# Reshaping a minibinder for a Paenibacillaceae UPF0102 protein

The target, UPF0102 protein XYCOK13_14870: MNSRRLGKKALGDAGERSAAAFLAARGYRLLEQNWRCRSGELDIIAEKGARLIFVEVRTRQSDRKGTAAESVDVRKQWKLRQLAQIYLQQSRRQEEQVQFDVLALMWNGSEWSIQHIEHAF

The 70-residue starting binder: DEIDDAEDAAELASDEPIPTPRTTNMFRRLYRKIKDGEADDKTYAKLARLRDRYGPAWFFRQMREMMALQ

Predicted starting complex, target first:
Amino acid sequence: MNSRRLGKKALGDAGERSAAAFLAARGYRLLEQNWRCRSGELDIIAEKGARLIFVEVRTRQSDRKGTAAESVDVRKQWKLRQLAQIYLQQSRRQEEQVQFDVLALMWNGSEWSIQHIEHAF
Amino acid sequence: DEIDDAEDAAELASDEPIPTPRTTNMFRRLYRKIKDGEADDKTYAKLARLRDRYGPAWFFRQMREMMALQ
């Protein structure tokens, strides 16, 4: 085992598992995790009430600055909307009330700090 | 260009409660800028304003139409 080389991928995978658990504990029904199509992927697709929620999971780097998670840039927002449209078409969920959230997770060495930004974009 | 910006501003300032052919033409022009690699931050901002104004259902229908033309 080479734990000193746990990289960005291992931290990201753990963060996504924590994000999924966070949402499930708060009454979200998880429809998909790591949904993929030819054009890209969506981190978490969930529903609560009549809303379909696309959740982008951002794992903060434990950088010396501790900077808050940055907003999803506008090009990424457009891409996520395109992917959401593909999902809606494939799942036969048309003209649903949709919402785009961000879960910003910061690992401090022993636990996750989670910020849920609803209607992030 | 400056003409497009002026027309877009007029469209976004209008009181129209529902999208019109001008609205649809604006969306399509902006979409093509993204596909052609000509988009800038204004392009994305204008699209966001159209989505906010006319709602996700209309917005996703426009995206579907343009995606189907490819």
């Amino acid at each position: 085992m080479n734990s000193r080389r746990l990289g960005k991928k291992a931290l990201g995978d753990a963060g996504e598992r924590s994000a999924a658990a966070f949402l499930a504990a708060r009454g979200y029904r998880l429809l998909e995790q790591n949904w993929r199509c030819r054009s890209g992927e969506l981190d978490i697709i969930a529903e609560k009430g009549a809303r379909l929620i696309f959740v982008e999971v951002r794992t903060r780097q434990s950088d010396r600055k501790g900077t808050a998670a940055e907003s999803v840039d506008v090009r990424k927002q457009w891409k996520l909307r395109q992917l959401a449209q593909i999902y809606l078409q494939q799942s036969r969920r048309q003209e649903e009330q949709v919402q785009f959230d961000v879960l910003a997770l910061m690992w401090n060495g022993s636990e996750w700090s989670i910020q849920h930004i609803e209607h992030a974009f | 260009d400056e003409i497009d910006d002026a027309e877009d501003a007029a469209e976004l300032a209008s009181d129209e409660p529902i999208p019109t052919p001008r609205t649809t033409n604006m969306f399509r022009r902006l979409y093509r800028k993204i596909k052609d690699g000509e988009a800038d931050d204004k392009t994305y901002a204008k699209l966001a304003r159209l989505r906010d104004r006319y709602g996700p259902a209309w917005f996703f229908r426009q995206m579907r139409e343009m995606m189907a033309l490819q």

The site centers on a helical stretch of the target carrying Val74, Trp78, Arg81 and Gln85. Nearby are strand residues Val98 and Phe100, and a loop bearing acidic Glu95 and Glu96.

All structures and binding changes here come from a model's assessment of each interface and are computed rather than measured. Each mutant alters the best binder so far, the incumbent, and is compared with it.

## Ala45Glu

Binder Ala45, in helix 3, has no consistent target contact. What does glutamate do here?

Prediction: Predicted affinity increases greatly, making this mutant the incumbent. Glu45 only grazes target Val74, so the contacts do not explain the gain.

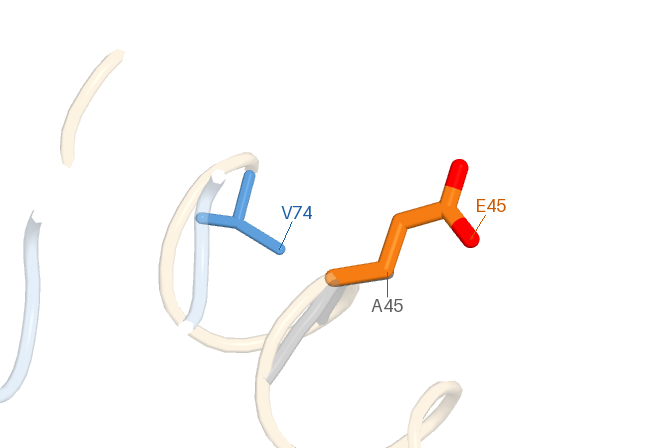
Ala45Glu near target Val74, with the old side chain gray, the new orange and target residues blue. Throughout, dashed lines are the polar contacts of just the one model drawn; the description keeps to bonds found in a majority of the models.

## Tyr44Phe, Ala48Ile, Phe59His and Met63Ala

In helix 3, Tyr44 rests against target Val74, Arg75 and Trp78, and Ala48 against Val74. Helix 4's Phe59 and Met63 both meet target Trp78 and Arg81. How does replacing all four fare?

Prediction: The calculation strongly disfavors it, finding no reliable binding position. Lost packing around Trp78 may contribute.

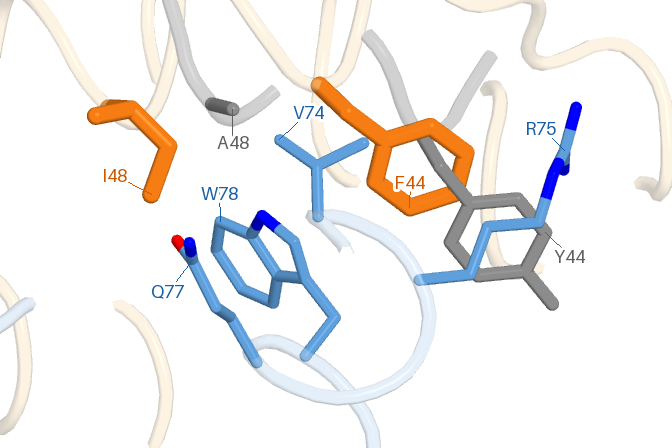
Tyr44Phe and Ala48Ile beside target Val74, Arg75 and Trp78.

## Ile34Pro, Glu45Arg, Arg51Trp and Phe60Leu

Ile34 touches target Trp78, Glu45 grazes target Val74, Arg51 hydrogen-bonds to target Gln77, and Phe60 bridges the target's helix and strand. What follows from changing them together?

Prediction: Predicted affinity decreases sharply, and the binder's placement is uncertain. Proline may disrupt helix 2, though its effect is not isolated.

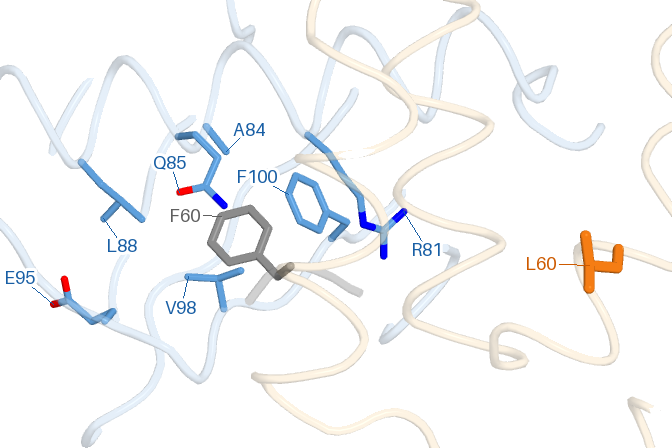
Phe60Leu among target Arg81, Gln85, Val98 and Phe100.

## Arg64Asp

From helix 4, Arg64 hydrogen-bonds to target Gln85 and the backbone of Gln94 and Glu95. What does reversing its charge do?

Prediction: The predicted effect is strongly negative, with no dependable complex. Aspartate is probably too short for those bonds and may repel the acidic loop.

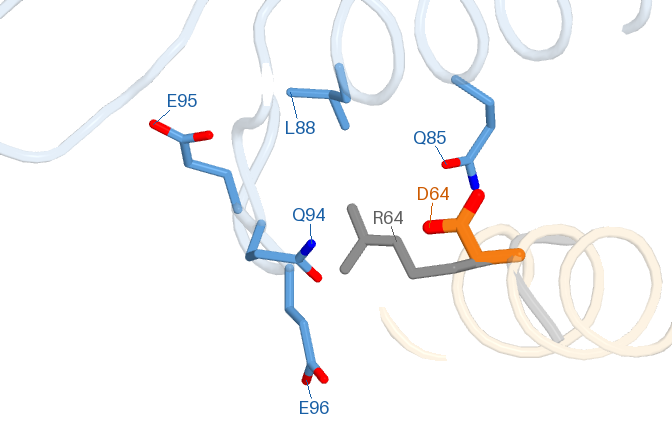
Arg64Asp near target Gln85, Gln94 and Glu95.

## Arg51Lys, Ala57Pro, Arg61Asp and Met67Lys

Arg51 meets target Gln77 and Arg81. In helix 4, Ala57 brushes target Glu96, Arg61 lacks a steady partner, and Met67 touches target Gln85 and Ile86. How does this combination compare?

Prediction: It is predicted to bind far more weakly, without a settled position. Proline might distort the helix, or Asp61 repel the target's acidic loop.

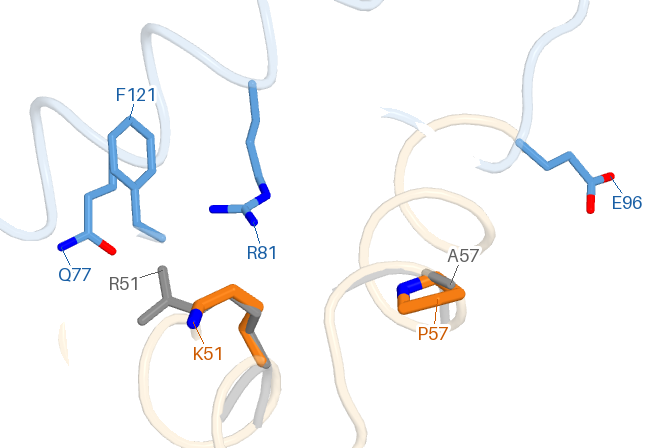
Arg51Lys and Ala57Pro with target Gln77, Arg81 and Glu96.

## Arg51Tyr

Helix 3's Arg51 bonds to target Gln77 while lying against another positive residue, target Arg81. What happens with tyrosine?

Prediction: The calculation strongly favors this mutant, the new incumbent. Tyr51 lies against target Arg81 and Phe100, although binder Phe60 loses a backbone hydrogen bond with target Gln85. Relief of charge repulsion together with aromatic packing probably explains the gain.

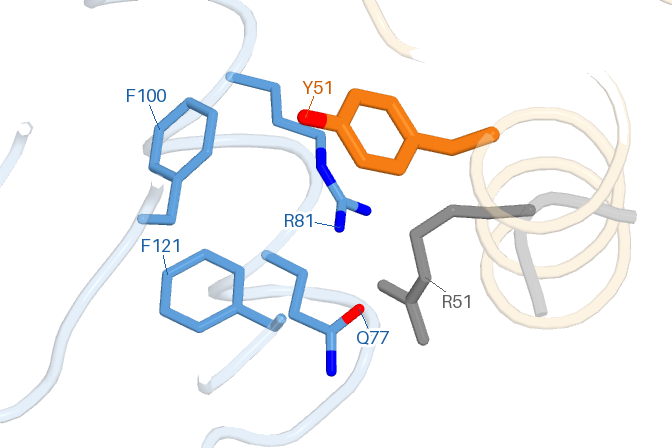
Arg51Tyr beside target Gln77, Arg81 and Phe100.

## Tyr44Met

Tyr44 covers target Val74, Arg75 and Trp78. How does flexible methionine compare?

Prediction: Predicted affinity decreases. Met44 reaches the same residues, but binder Phe27 loses its contact with Trp78. A rigid ring may organize this patch better.

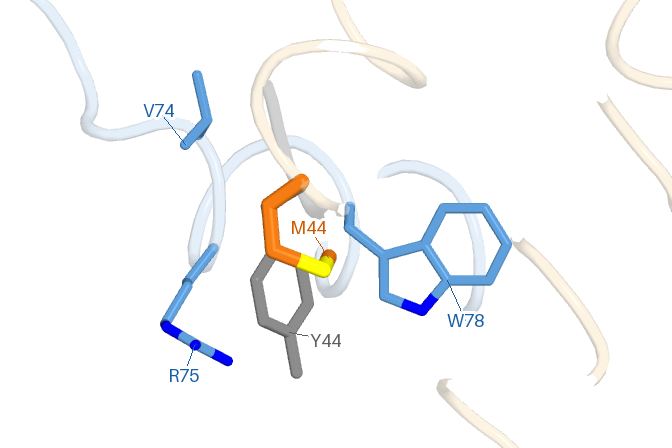
Tyr44Met beside target Val74, Arg75 and Trp78.

## Tyr44Ile, Ala48Val, Tyr51Gln and Arg64Asn

Tyr44 and Ala48 share target Val74, Tyr51 meets target Arg81 and Phe100, and Arg64 now skims target Gln85, Gln89 and Gln94. What do these substitutions bring?

Prediction: Predicted affinity decreases steeply, and no trustworthy arrangement emerges. Removing both rings from helix 3 is a plausible cause.

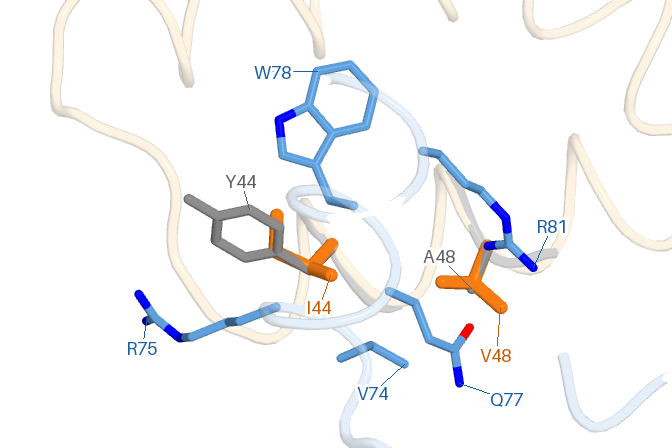
Tyr44Ile and Ala48Val near target Val74, Arg75 and Trp78.

## Phe59Tyr

Phe59 sits against target Trp78 and Arg81. Does adding a hydroxyl matter?

Prediction: Predicted affinity is essentially unchanged, so the incumbent stays. Tyr59 keeps both contacts, suggesting that the ring does the work, though binder Phe27 slips off Trp78.

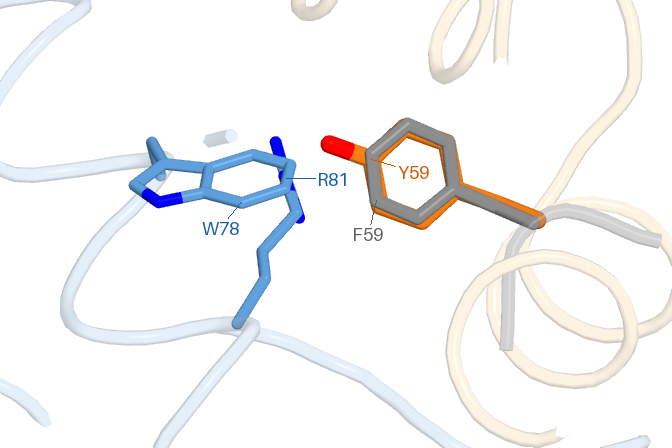
Phe59Tyr with target Trp78 and Arg81.

## Ile34Val, Arg53Lys, Ala57Lys and Phe60Leu

Ile34 touches target Trp78, while binder Arg53 and Ala57 have no steady partners. Phe60 contacts target Arg81, Gln85, Leu88, Val98 and Phe100. What is the combined effect?

Prediction: The mutant is predicted to bind more tightly, and all four substitutions carry forward. Val34 retains Trp78, and Lys53 remains unengaged. Leu60 meets target Arg81, Glu95 and Val98, with a backbone hydrogen bond to Gln85. Lys57 forms a salt bridge with target Glu96, a plausible contributor whose share cannot be separated.

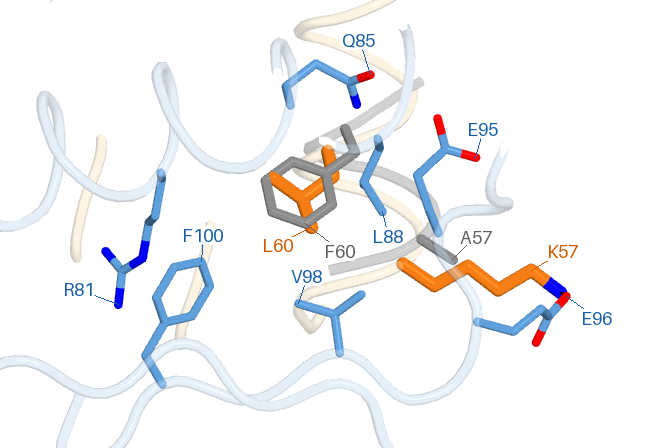
Phe60Leu and Ala57Lys among target Arg81, Gln85, Glu96 and Val98.

## Met63Thr

Met63 spans target Trp78, Arg81, Gln82 and Gln85. What does shorter threonine do?

Prediction: The predicted effect is neutral, and methionine stays. Thr63 keeps only Gln85, and binder Phe27 loses Trp78. Binder Met67 picks up Gln82, perhaps compensating.

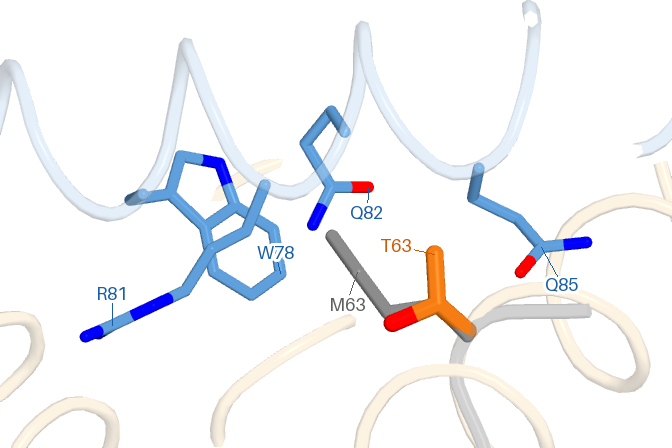
Met63Thr near target Trp78, Arg81, Gln82 and Gln85.

## Phe27Tyr

Helix 2's Phe27 leans on target Trp78. How does tyrosine fare?

Prediction: Computed affinity holds level, leaving the incumbent in place. Tyr27 preserves the ring contact, which may suffice, although binder Arg61 loses a salt bridge to target Glu95.

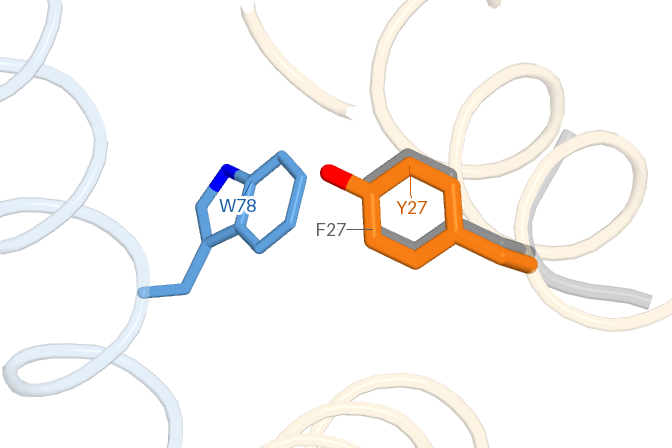
Phe27Tyr beside target Trp78.

## Tyr31Leu, Tyr44Phe, Glu45Thr and Arg64Asn

Tyr31 and Tyr44 touch target Trp78, Glu45 rests on target Val74, and Arg64 now pairs with target Glu95. What if all four change?

Prediction: The mutant is heavily disfavored by the calculation and cannot be placed reliably. Losing Tyr31's ring or Arg64's charge could be responsible.

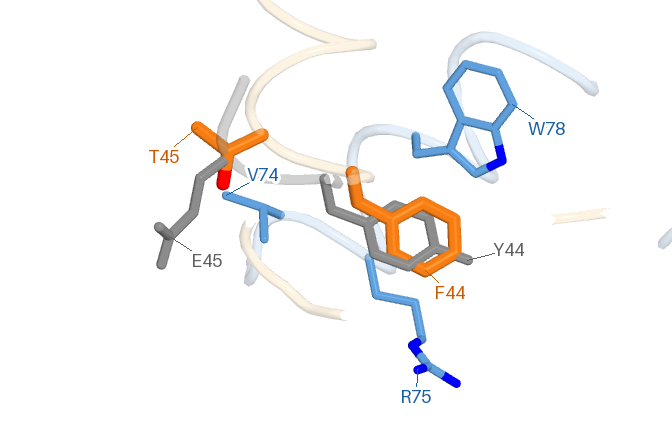
Tyr44Phe and Glu45Thr with target Val74, Arg75 and Trp78.

## Asp40Glu, Ala48Thr, Tyr51Phe and Met67Arg

Binder loop residue Asp40 has no regular contact. Ala48 touches target Val74, Tyr51 target Arg81 and Phe100, and Met67 target Gln85. How does this set perform?

Prediction: The predicted effect is large and negative, leaving the binding mode unresolved. Crowding at position 48 is one possibility, and the value of Tyr51's hydroxyl remains unknown.

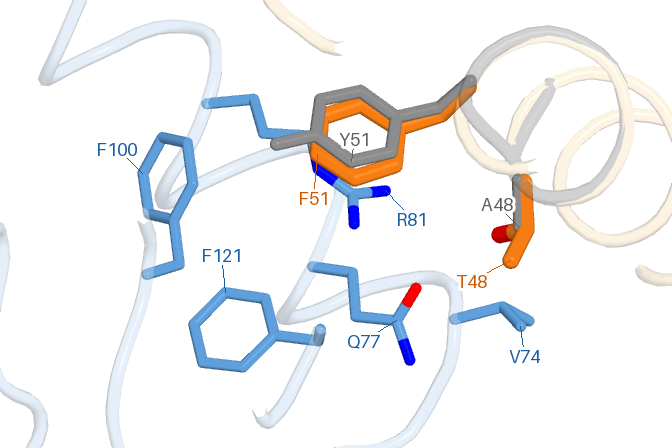
Tyr51Phe and Ala48Thr near target Val74, Arg81 and Phe100.

## Asp41Ser, Tyr44Lys, Arg61Tyr and Arg64Gln

Asp41 brushes target Val74 and Arg75, where binder Tyr44 packs. Arg61 and Arg64 form salt bridges to the target's acidic loop. What does replacing them do?

Prediction: Much weaker binding is predicted. The binder shifts, putting Lys44 against target Gly27 and Gln64 just within reach of target Arg17, while Ser41 and Tyr61 lack partners. Losing both ring packing and salt bridges may dislodge it.

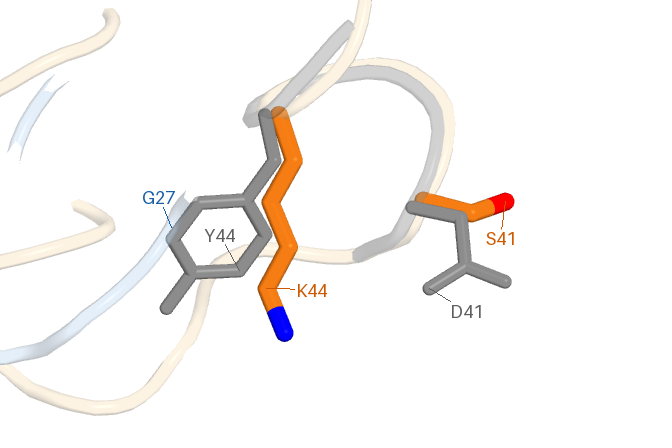
Tyr44Lys and Asp41Ser with target Gly27.

## Ala48Trp

Ala48 sits against target Val74. What does a large aromatic side chain do here?

Prediction: Computed affinity decreases drastically, with no convincing complex. There is probably too little room between helix 3 and the target.

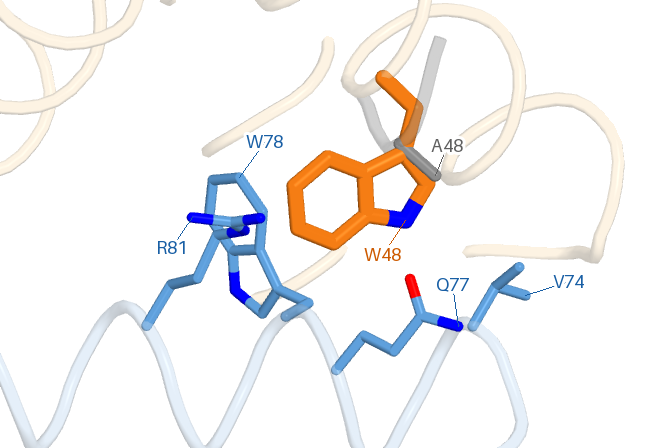
Ala48Trp among target Val74, Gln77, Trp78 and Arg81.

## Phe27Arg

Phe27 contacts target Trp78, whose ring can also attract cations. How does arginine compare?

Prediction: It is disfavored by the calculation. Arg27 makes no lasting target contact, suggesting that lost aromatic packing is the cost.

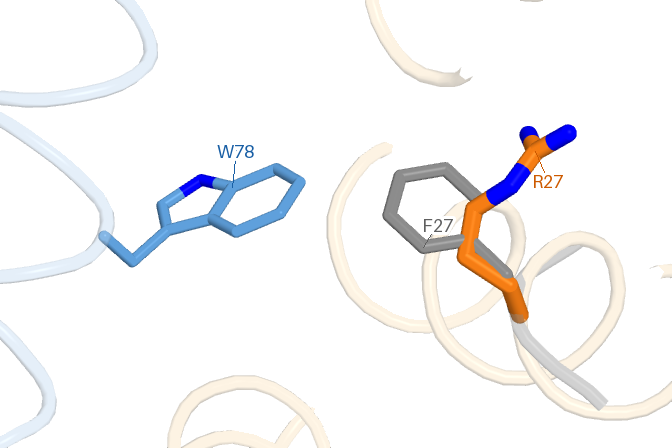
Phe27Arg near target Trp78.

## The resulting design

The overall best carries Ile34Val, Ala45Glu, Arg51Tyr, Arg53Lys, Ala57Lys and Phe60Leu. Its interface is confidently modelled, and it is predicted to bind far more tightly than the starting binder.

Its sequence: DEIDDAEDAAELASDEPIPTPRTTNMFRRLYRKVKDGEADDKTYEKLARLYDKYGPKWFLRQMREMMALQ

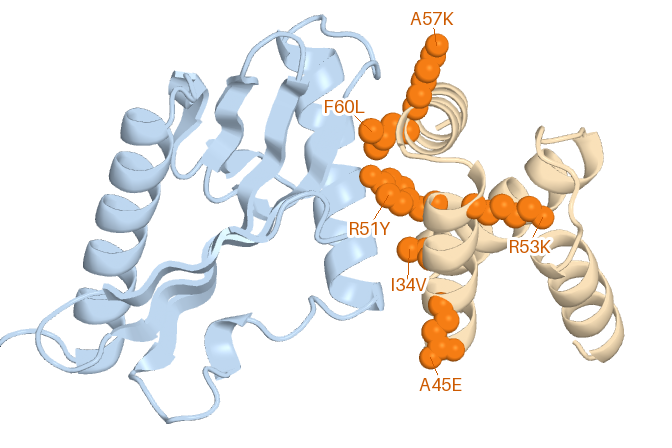
The final complex, with the target pale blue, the binder pale orange and substituted side chains as orange spheres.

## What this target wants

The predictions favor a hydrophobic cradle for target Trp78, built from binder positions 27, 31, 34, 44, 47, 59 and 63. Phenylalanine or tyrosine suits 27 and 59, tyrosine outperforms methionine at 44, and 63 tolerates threonine.

Beside target Val74, they favor small alanine at binder position 48 and, for unclear reasons, glutamate at 45. Tyrosine at 51 suits target Arg81 and Phe100. Positive side chains at binder positions 57, 61 and 64 complement the acidic loop, with leucine at 60 packing alongside, although Lys57 and Leu60 are favored only as part of a combination.

The calculations argue against bulk at binder position 48, arginine at 27 or 51, and aspartate at 64.